The target is an IrrE N-terminal-like domain-containing protein: MKDNIKQHALDLVKEHGTNNPFKIAKERNIELIFEDLQHIYGYYHYCRRVQLIHINCTLEEFYQLYVCAHELGHAVRHPEEDTAFLNKQTLFSTDKLEVEANTFAVELLMPDDEVYHYLRSGYTIEQIASVYGVPKRFMKYKTFNF

The starting design is a 78-residue minibinder: MPTPEDRHLLADLRALIRIARQPPVLSERVIDLMQGVMDLAAAHRSDDPEARREIEEGIVELERLVEVARARRRRAEQ

The site lies mainly on the target's strands, where hydrophobic I33, C47, V50 and L52 mix with acidic E31 and E35 and the rings of Y43, H45 and H54, while R48 stands on an adjoining loop. The binder meets this surface with its first two helices and the loop between them. All structures and binding outcomes here are computed predictions, and none has been measured. Each variant is made from, and compared with, the best design so far, called the template.

## Variant 1: D12V

It would seem that D12V leaves predicted affinity far lower. In the template, D12 on helix 1 hydrogen-bonds to target H45 and rests against C47. Valine cannot make that bond, and its branched side chain suits a helix poorly. Either may explain why the variant cannot be placed reliably on the target.

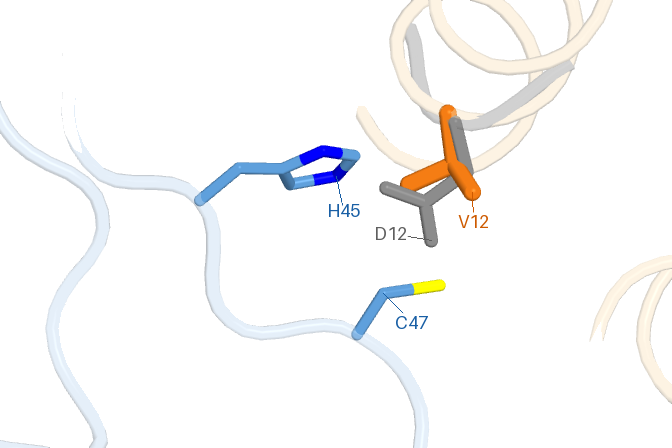
D12V on the template's pose near target H45 and C47, with the old side chain gray, the new one orange and target residues blue. The close-ups each come from a single predicted structure, whose polar contacts are dashed; the text follows the consensus of the predictions, so the two can differ.

## Variant 2: L40E

With L40E, the binder is predicted to outperform the template by a wide margin. Leucine on helix 2 only grazes target R48, whereas glutamate forms a salt bridge with it. Pairing that positive charge probably accounts for the gain, even though binder I19 loses contact with target H54. This variant becomes the template.

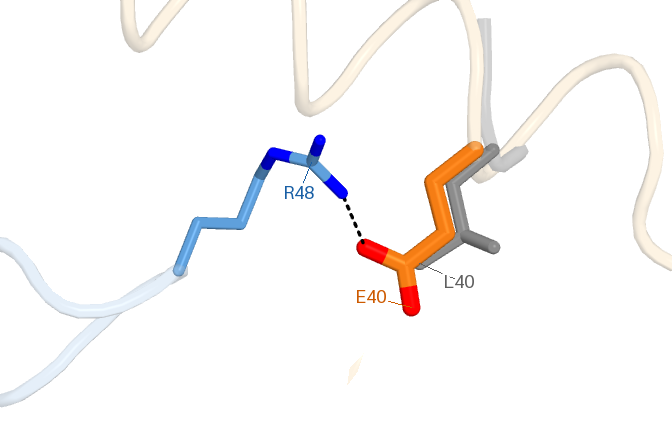
L40E beside target R48.

## Variant 3: R18Q/L33E

Should R18Q/L33E be adopted, the target is expected to be held far more weakly. R18 on helix 1 forms a salt bridge with target E35 and a hydrogen bond with Y43, while L33 on helix 2 nestles among target C47, R48, V50 and L52. No dependable pose emerges for the variant. Removing a paired charge and pushing a new one into a largely nonpolar patch could each be costly.

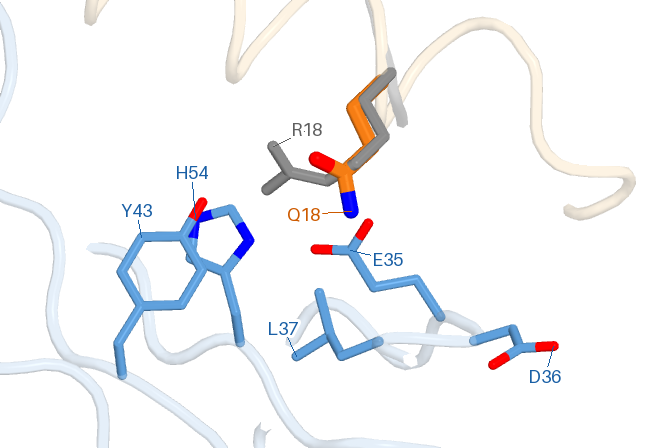
R18Q on the template's pose, near target E35, D36 and Y43.

## Variant 4: R18P/R29D

R18P/R29D appears to leave computed affinity much lower. In the template, R18 engages target E35 and Y43, and R29 on helix 2 pairs with target E31 and hydrogen-bonds to the backbone of target N29. The variant's binding position is uncertain. Proline may distort helix 1 and aspartate may repel E31, but their shares cannot be separated.

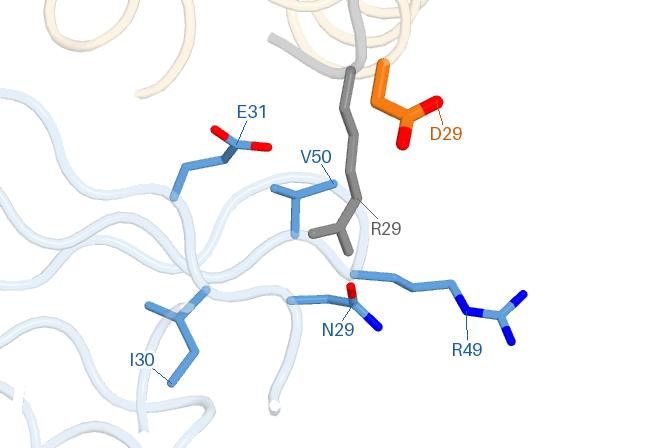
R29D near target N29, E31 and V50.

## Variant 5: A15T/L33M

Assessed with A15T/L33M, the binder falls far short of the template in predicted binding. Threonine on helix 1, like alanine, only brushes target Y43 and H45. Methionine keeps leucine's contacts with target C47, V50 and L52 but loses R48. Elsewhere, binder D12 leaves target C47 and binder I19 regains target H54. These modest shifts do not fully explain so large a drop.

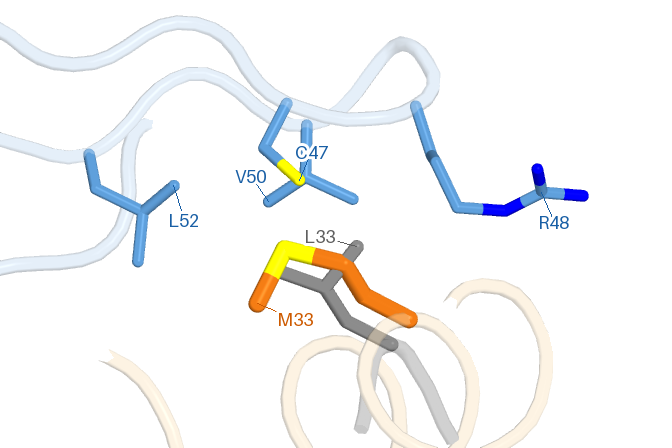
L33M among target C47, R48, V50 and L52.

## Variant 6: I19D/Q22N

Should I19D/Q22N be adopted, the modelled grip on the target will be much weaker. On helix 1, I19 lies against target I33, and Q22 hydrogen-bonds to target E35 and the backbone of D36. The variant yields no trustworthy pose. Aspartate would put charge beside a hydrophobic residue in an already acidic region, and the shorter asparagine may not reach glutamine's partners.

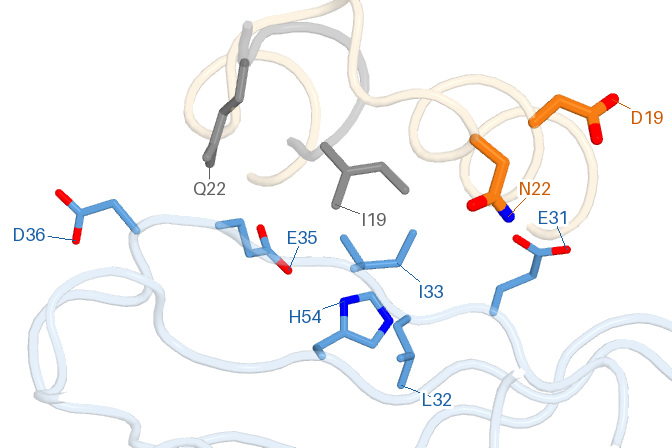
I19D/Q22N on the template's pose, near target I33, E35 and D36.

## Variant 7: A11Y

It would seem that A11Y leaves predicted affinity about where it was. Alanine at this helix 1 position has no lasting contact, while tyrosine reaches target H45 and F85. The added aromatic packing brings no clear benefit by itself, and the template is unchanged.

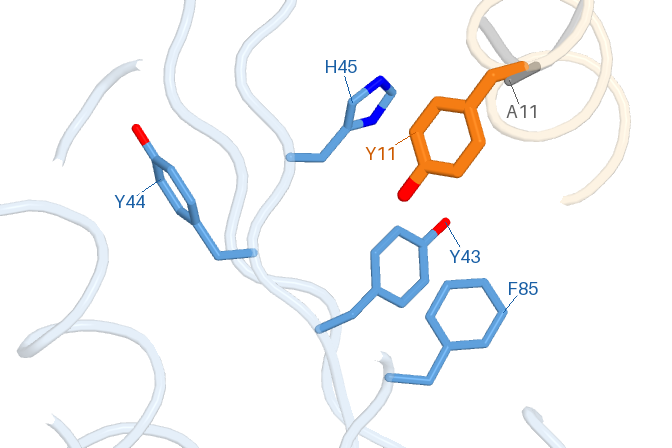
A11Y near target H45 and F85.

## Variant 8: A15T/R18K

With A15T/R18K, the binder is predicted to underperform the template badly. Lysine keeps the salt bridge to target E35 but trades the hydrogen bond with Y43 for one with the backbone of D36. Threonine now presses on target H45, and binder D12 loses both H45 and C47. Both variants containing T15 disturb D12, which suggests crowding, although A15T is never tested alone.

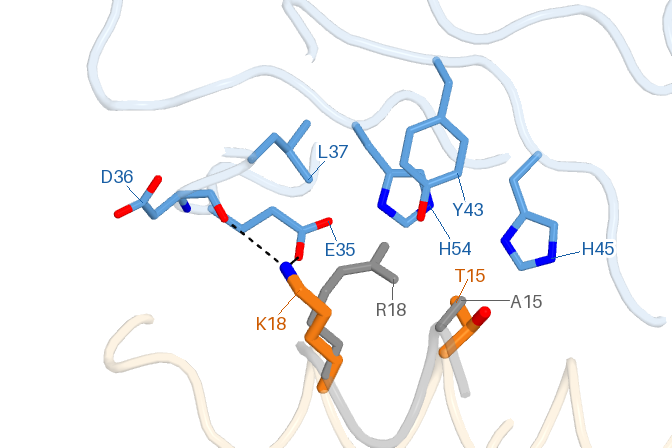
A15T/R18K near target E35, D36, Y43 and H45.

## Variant 9: L26I/V37L

Should L26I/V37L be adopted, the target is expected to be held about as tightly. Binder position 26, in the loop, makes no stable contact with either side chain. On helix 2, leucine leans on target R48 just as valine does. Both swaps preserve hydrophobic character, which may be why they are tolerated. Neither is carried forward.

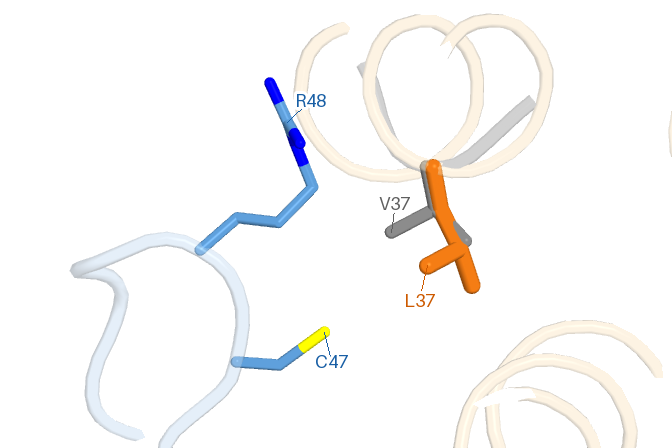
V37L beside target C47 and R48.

## Variant 10: H8K/A11Y

H8K/A11Y appears to leave computed affinity higher. H8 on helix 1 has no regular partner, but lysine forms a salt bridge with target D82, hydrogen-bonds to the backbone of Y46 and lies against F85. The new tyrosine meets target F85 and K88. Since A11Y alone is neutral, lysine probably supplies the gain, perhaps with the ring's help, despite binder D12 now sitting near the like charge of target D82. Both changes enter the template.

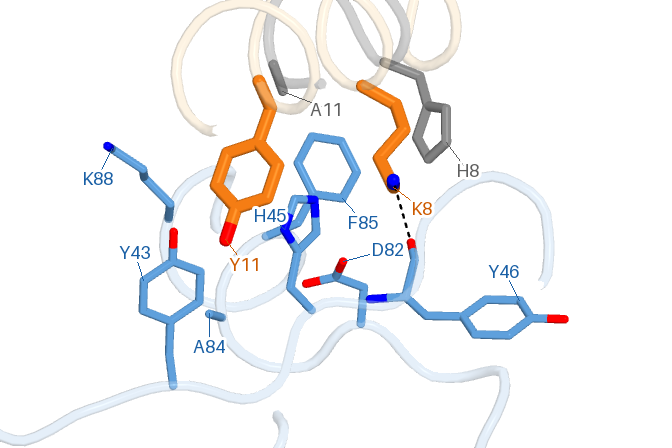
H8K/A11Y near target Y46, D82, F85 and K88.

## Variant 11: K8Q/V30L

Assessed with K8Q/V30L, the binder trails the template in predicted binding. Uncharged glutamine only skims target D82, giving up lysine's salt bridge and backbone hydrogen bond. Leucine on helix 2 keeps valine's contact with target E31 and adds I33. The lost lysine contacts are the likelier cause, though V30L is not isolated.

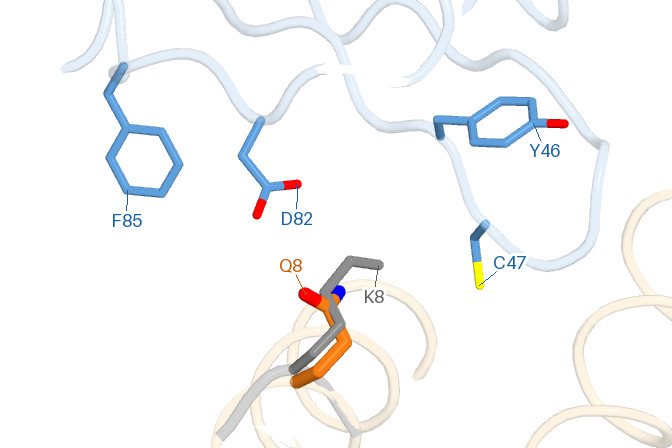
K8Q near target Y46, D82 and F85.

## Variant 12: R7L/Q78R

Should R7L/Q78R be adopted, the modelled hold on the target will stay much the same. Leucine on helix 1 touches target F85 and Q89 as arginine does, so charge seems unimportant there. Position 78, the binder's last, has no persistent contact before or after. The template stands.

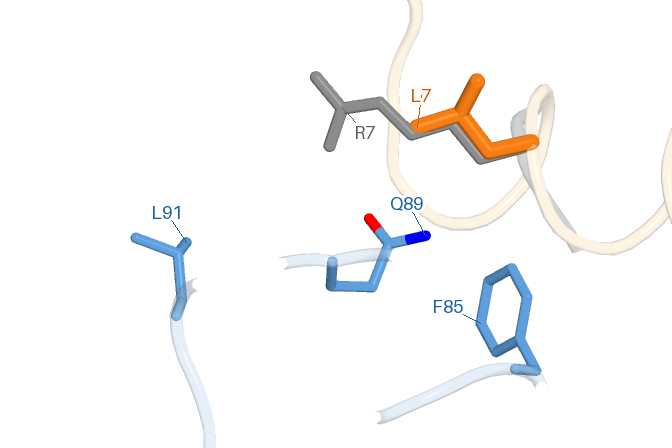
R7L near target F85, Q89 and L91.

## Variant 13: Y11N/I19L

It would seem that Y11N/I19L leaves predicted affinity far lower. Asparagine loses tyrosine's packing against target F85 and K88. Leucine keeps target I33 but not E35, and binder R18 loses its salt bridge to E35 too. The ring may matter more with binder K8 present, or leucine's different shape may unsettle its neighbors.

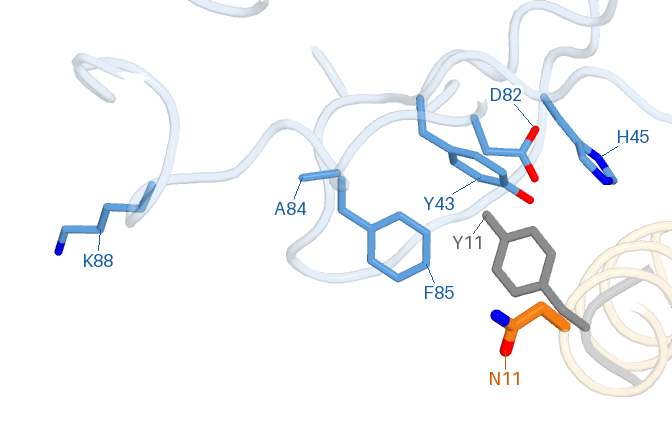
Y11N near target H45, F85 and K88.

## Variant 14: K8V/Q22E

With K8V/Q22E, the binder is predicted to perform far worse than the template. Valine cannot reproduce lysine's polar bonds to target Y46 and D82, and glutamate brings negative charge to a position that faces target E35. The binder settles differently, with V8 grazing target R49 and E22 against target F85. Lost attraction and new repulsion could both drive this shift.

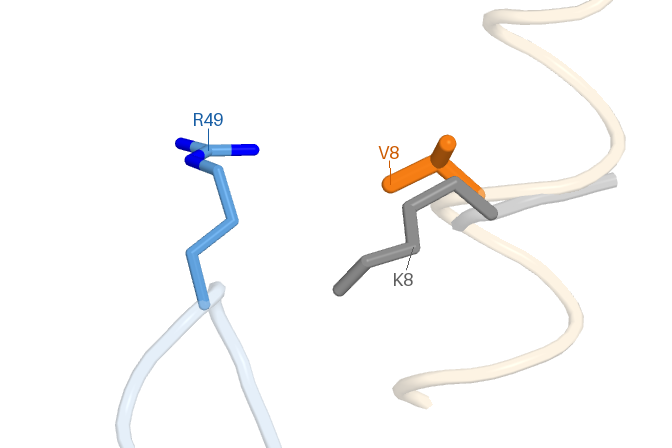
K8V near target R49, with the old binder laid onto the new pose.

## Variant 15: K8N

Should K8N be adopted, the target is expected to be held more weakly. Short, neutral asparagine retains none of lysine's contacts with target Y46, D82 and F85. This single change supports the inference that binder position 8 benefits from reach and positive charge.

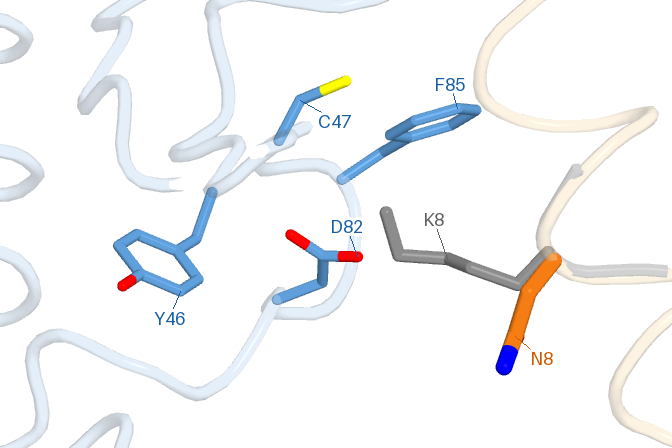
K8N near target Y46, D82 and F85.

## Variant 16: R7K

R7K appears to leave computed affinity essentially unchanged. Lysine gives up arginine's packing against target F85 and Q89 at no evident cost, so these contacts seem peripheral, in keeping with the tolerance of leucine here. The template retains R7.

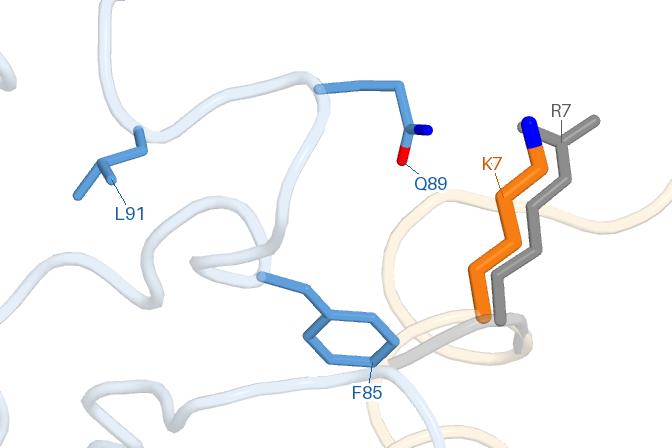
R7K near target F85, Q89 and L91.

## Variant 17: I19A/M38V

Assessed with I19A/M38V, the binder outperforms the template in predicted binding. Alanine still touches target I33, and its backbone now hydrogen-bonds to target E35, while binder V30 also reaches I33. Position 38 on helix 2 has no lasting target contact either way. A smaller residue at 19 may let the helices seat closer, though an indirect effect of M38V cannot be excluded. Both changes are carried forward.

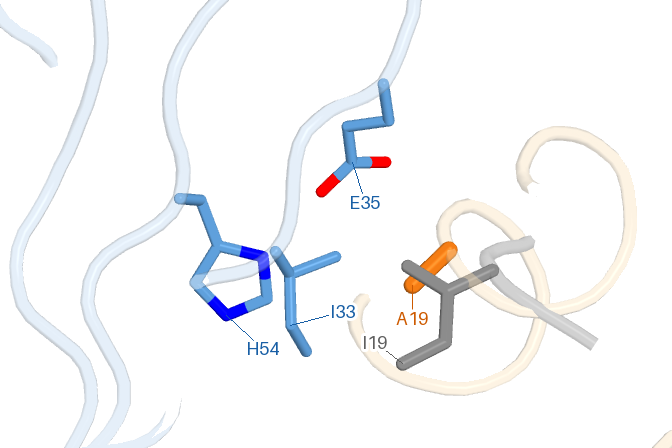
I19A near target I33, E35 and H54.

## Variant 18: L16F/P23N

Should L16F/P23N be adopted, the target is predicted to be held far more weakly. L16 on helix 1 makes only glancing contact with target C47, and P23 in the binder's loop has no steady partner. The variant has no reliable pose, and the old contacts do not explain why. Phenylalanine may be too bulky, or losing proline may loosen the loop.

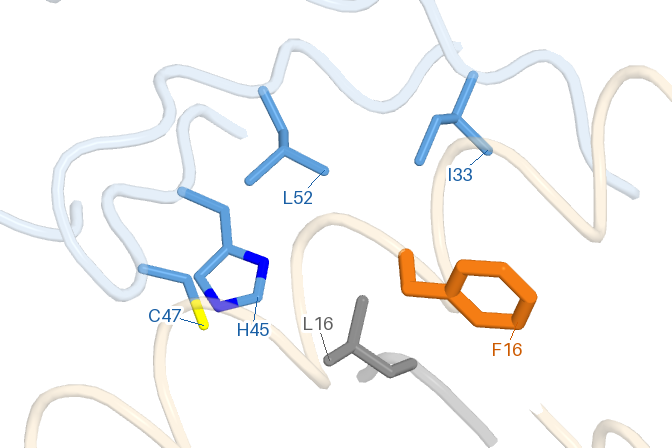
L16F on the template's pose, near target I33, H45, C47 and L52.

## What the target wants

The best design overall carries H8K/A11Y/I19A/M38V/L40E. Its interface is modelled with confidence, and its predicted binding is far better than that of the starting design.

Its sequence is: MPTPEDRKLLYDLRALIRAARQPPVLSERVIDLMQGVVDEAAAHRSDDPEARREIEEGIVELERLVEVARARRRRAEQ

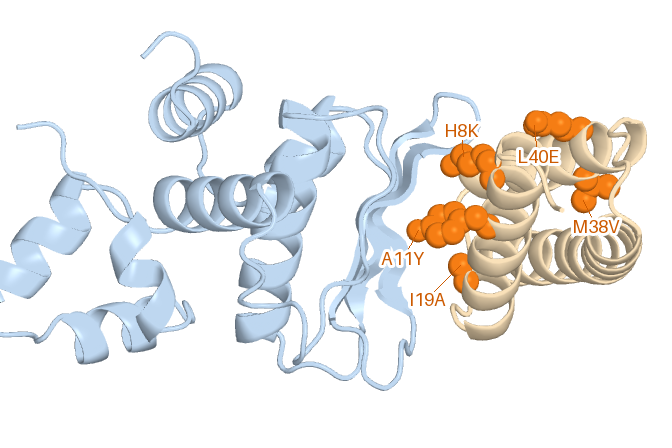
The final complex, with the target pale blue, the binder pale orange and side chains that differ from the start as orange spheres.

The predictions favor a compact hydrophobic center ringed by complementary charges. At the center, binder L33 fits against target C47, R48, V50 and L52, while binder V30 and a small A19 cover target I33. Around them, an acid at binder position 40 pairs with target R48, and long basic side chains at 8 and 29 pair with target D82 and E31.

Polar and aromatic contacts complete the modelled interface. Binder D12, R18 and S27 hydrogen-bond to target H45, Y43 and E31 respectively, binder Q22 rests on target E35, and binder Y11 now lies against target H45 and D82. Single changes give the firmest support to K8, D12 and E40, whereas binder positions 7, 26, 37 and 78 tolerate the substitutions tried.

The predictions disfavor valine at 12 and neutral replacements for K8. Less certainly, because the changes come in pairs, they also argue against acids at 19, 22, 29 or 33, larger residues at 15 or 16, and giving up Y11, R18, P23 or L33.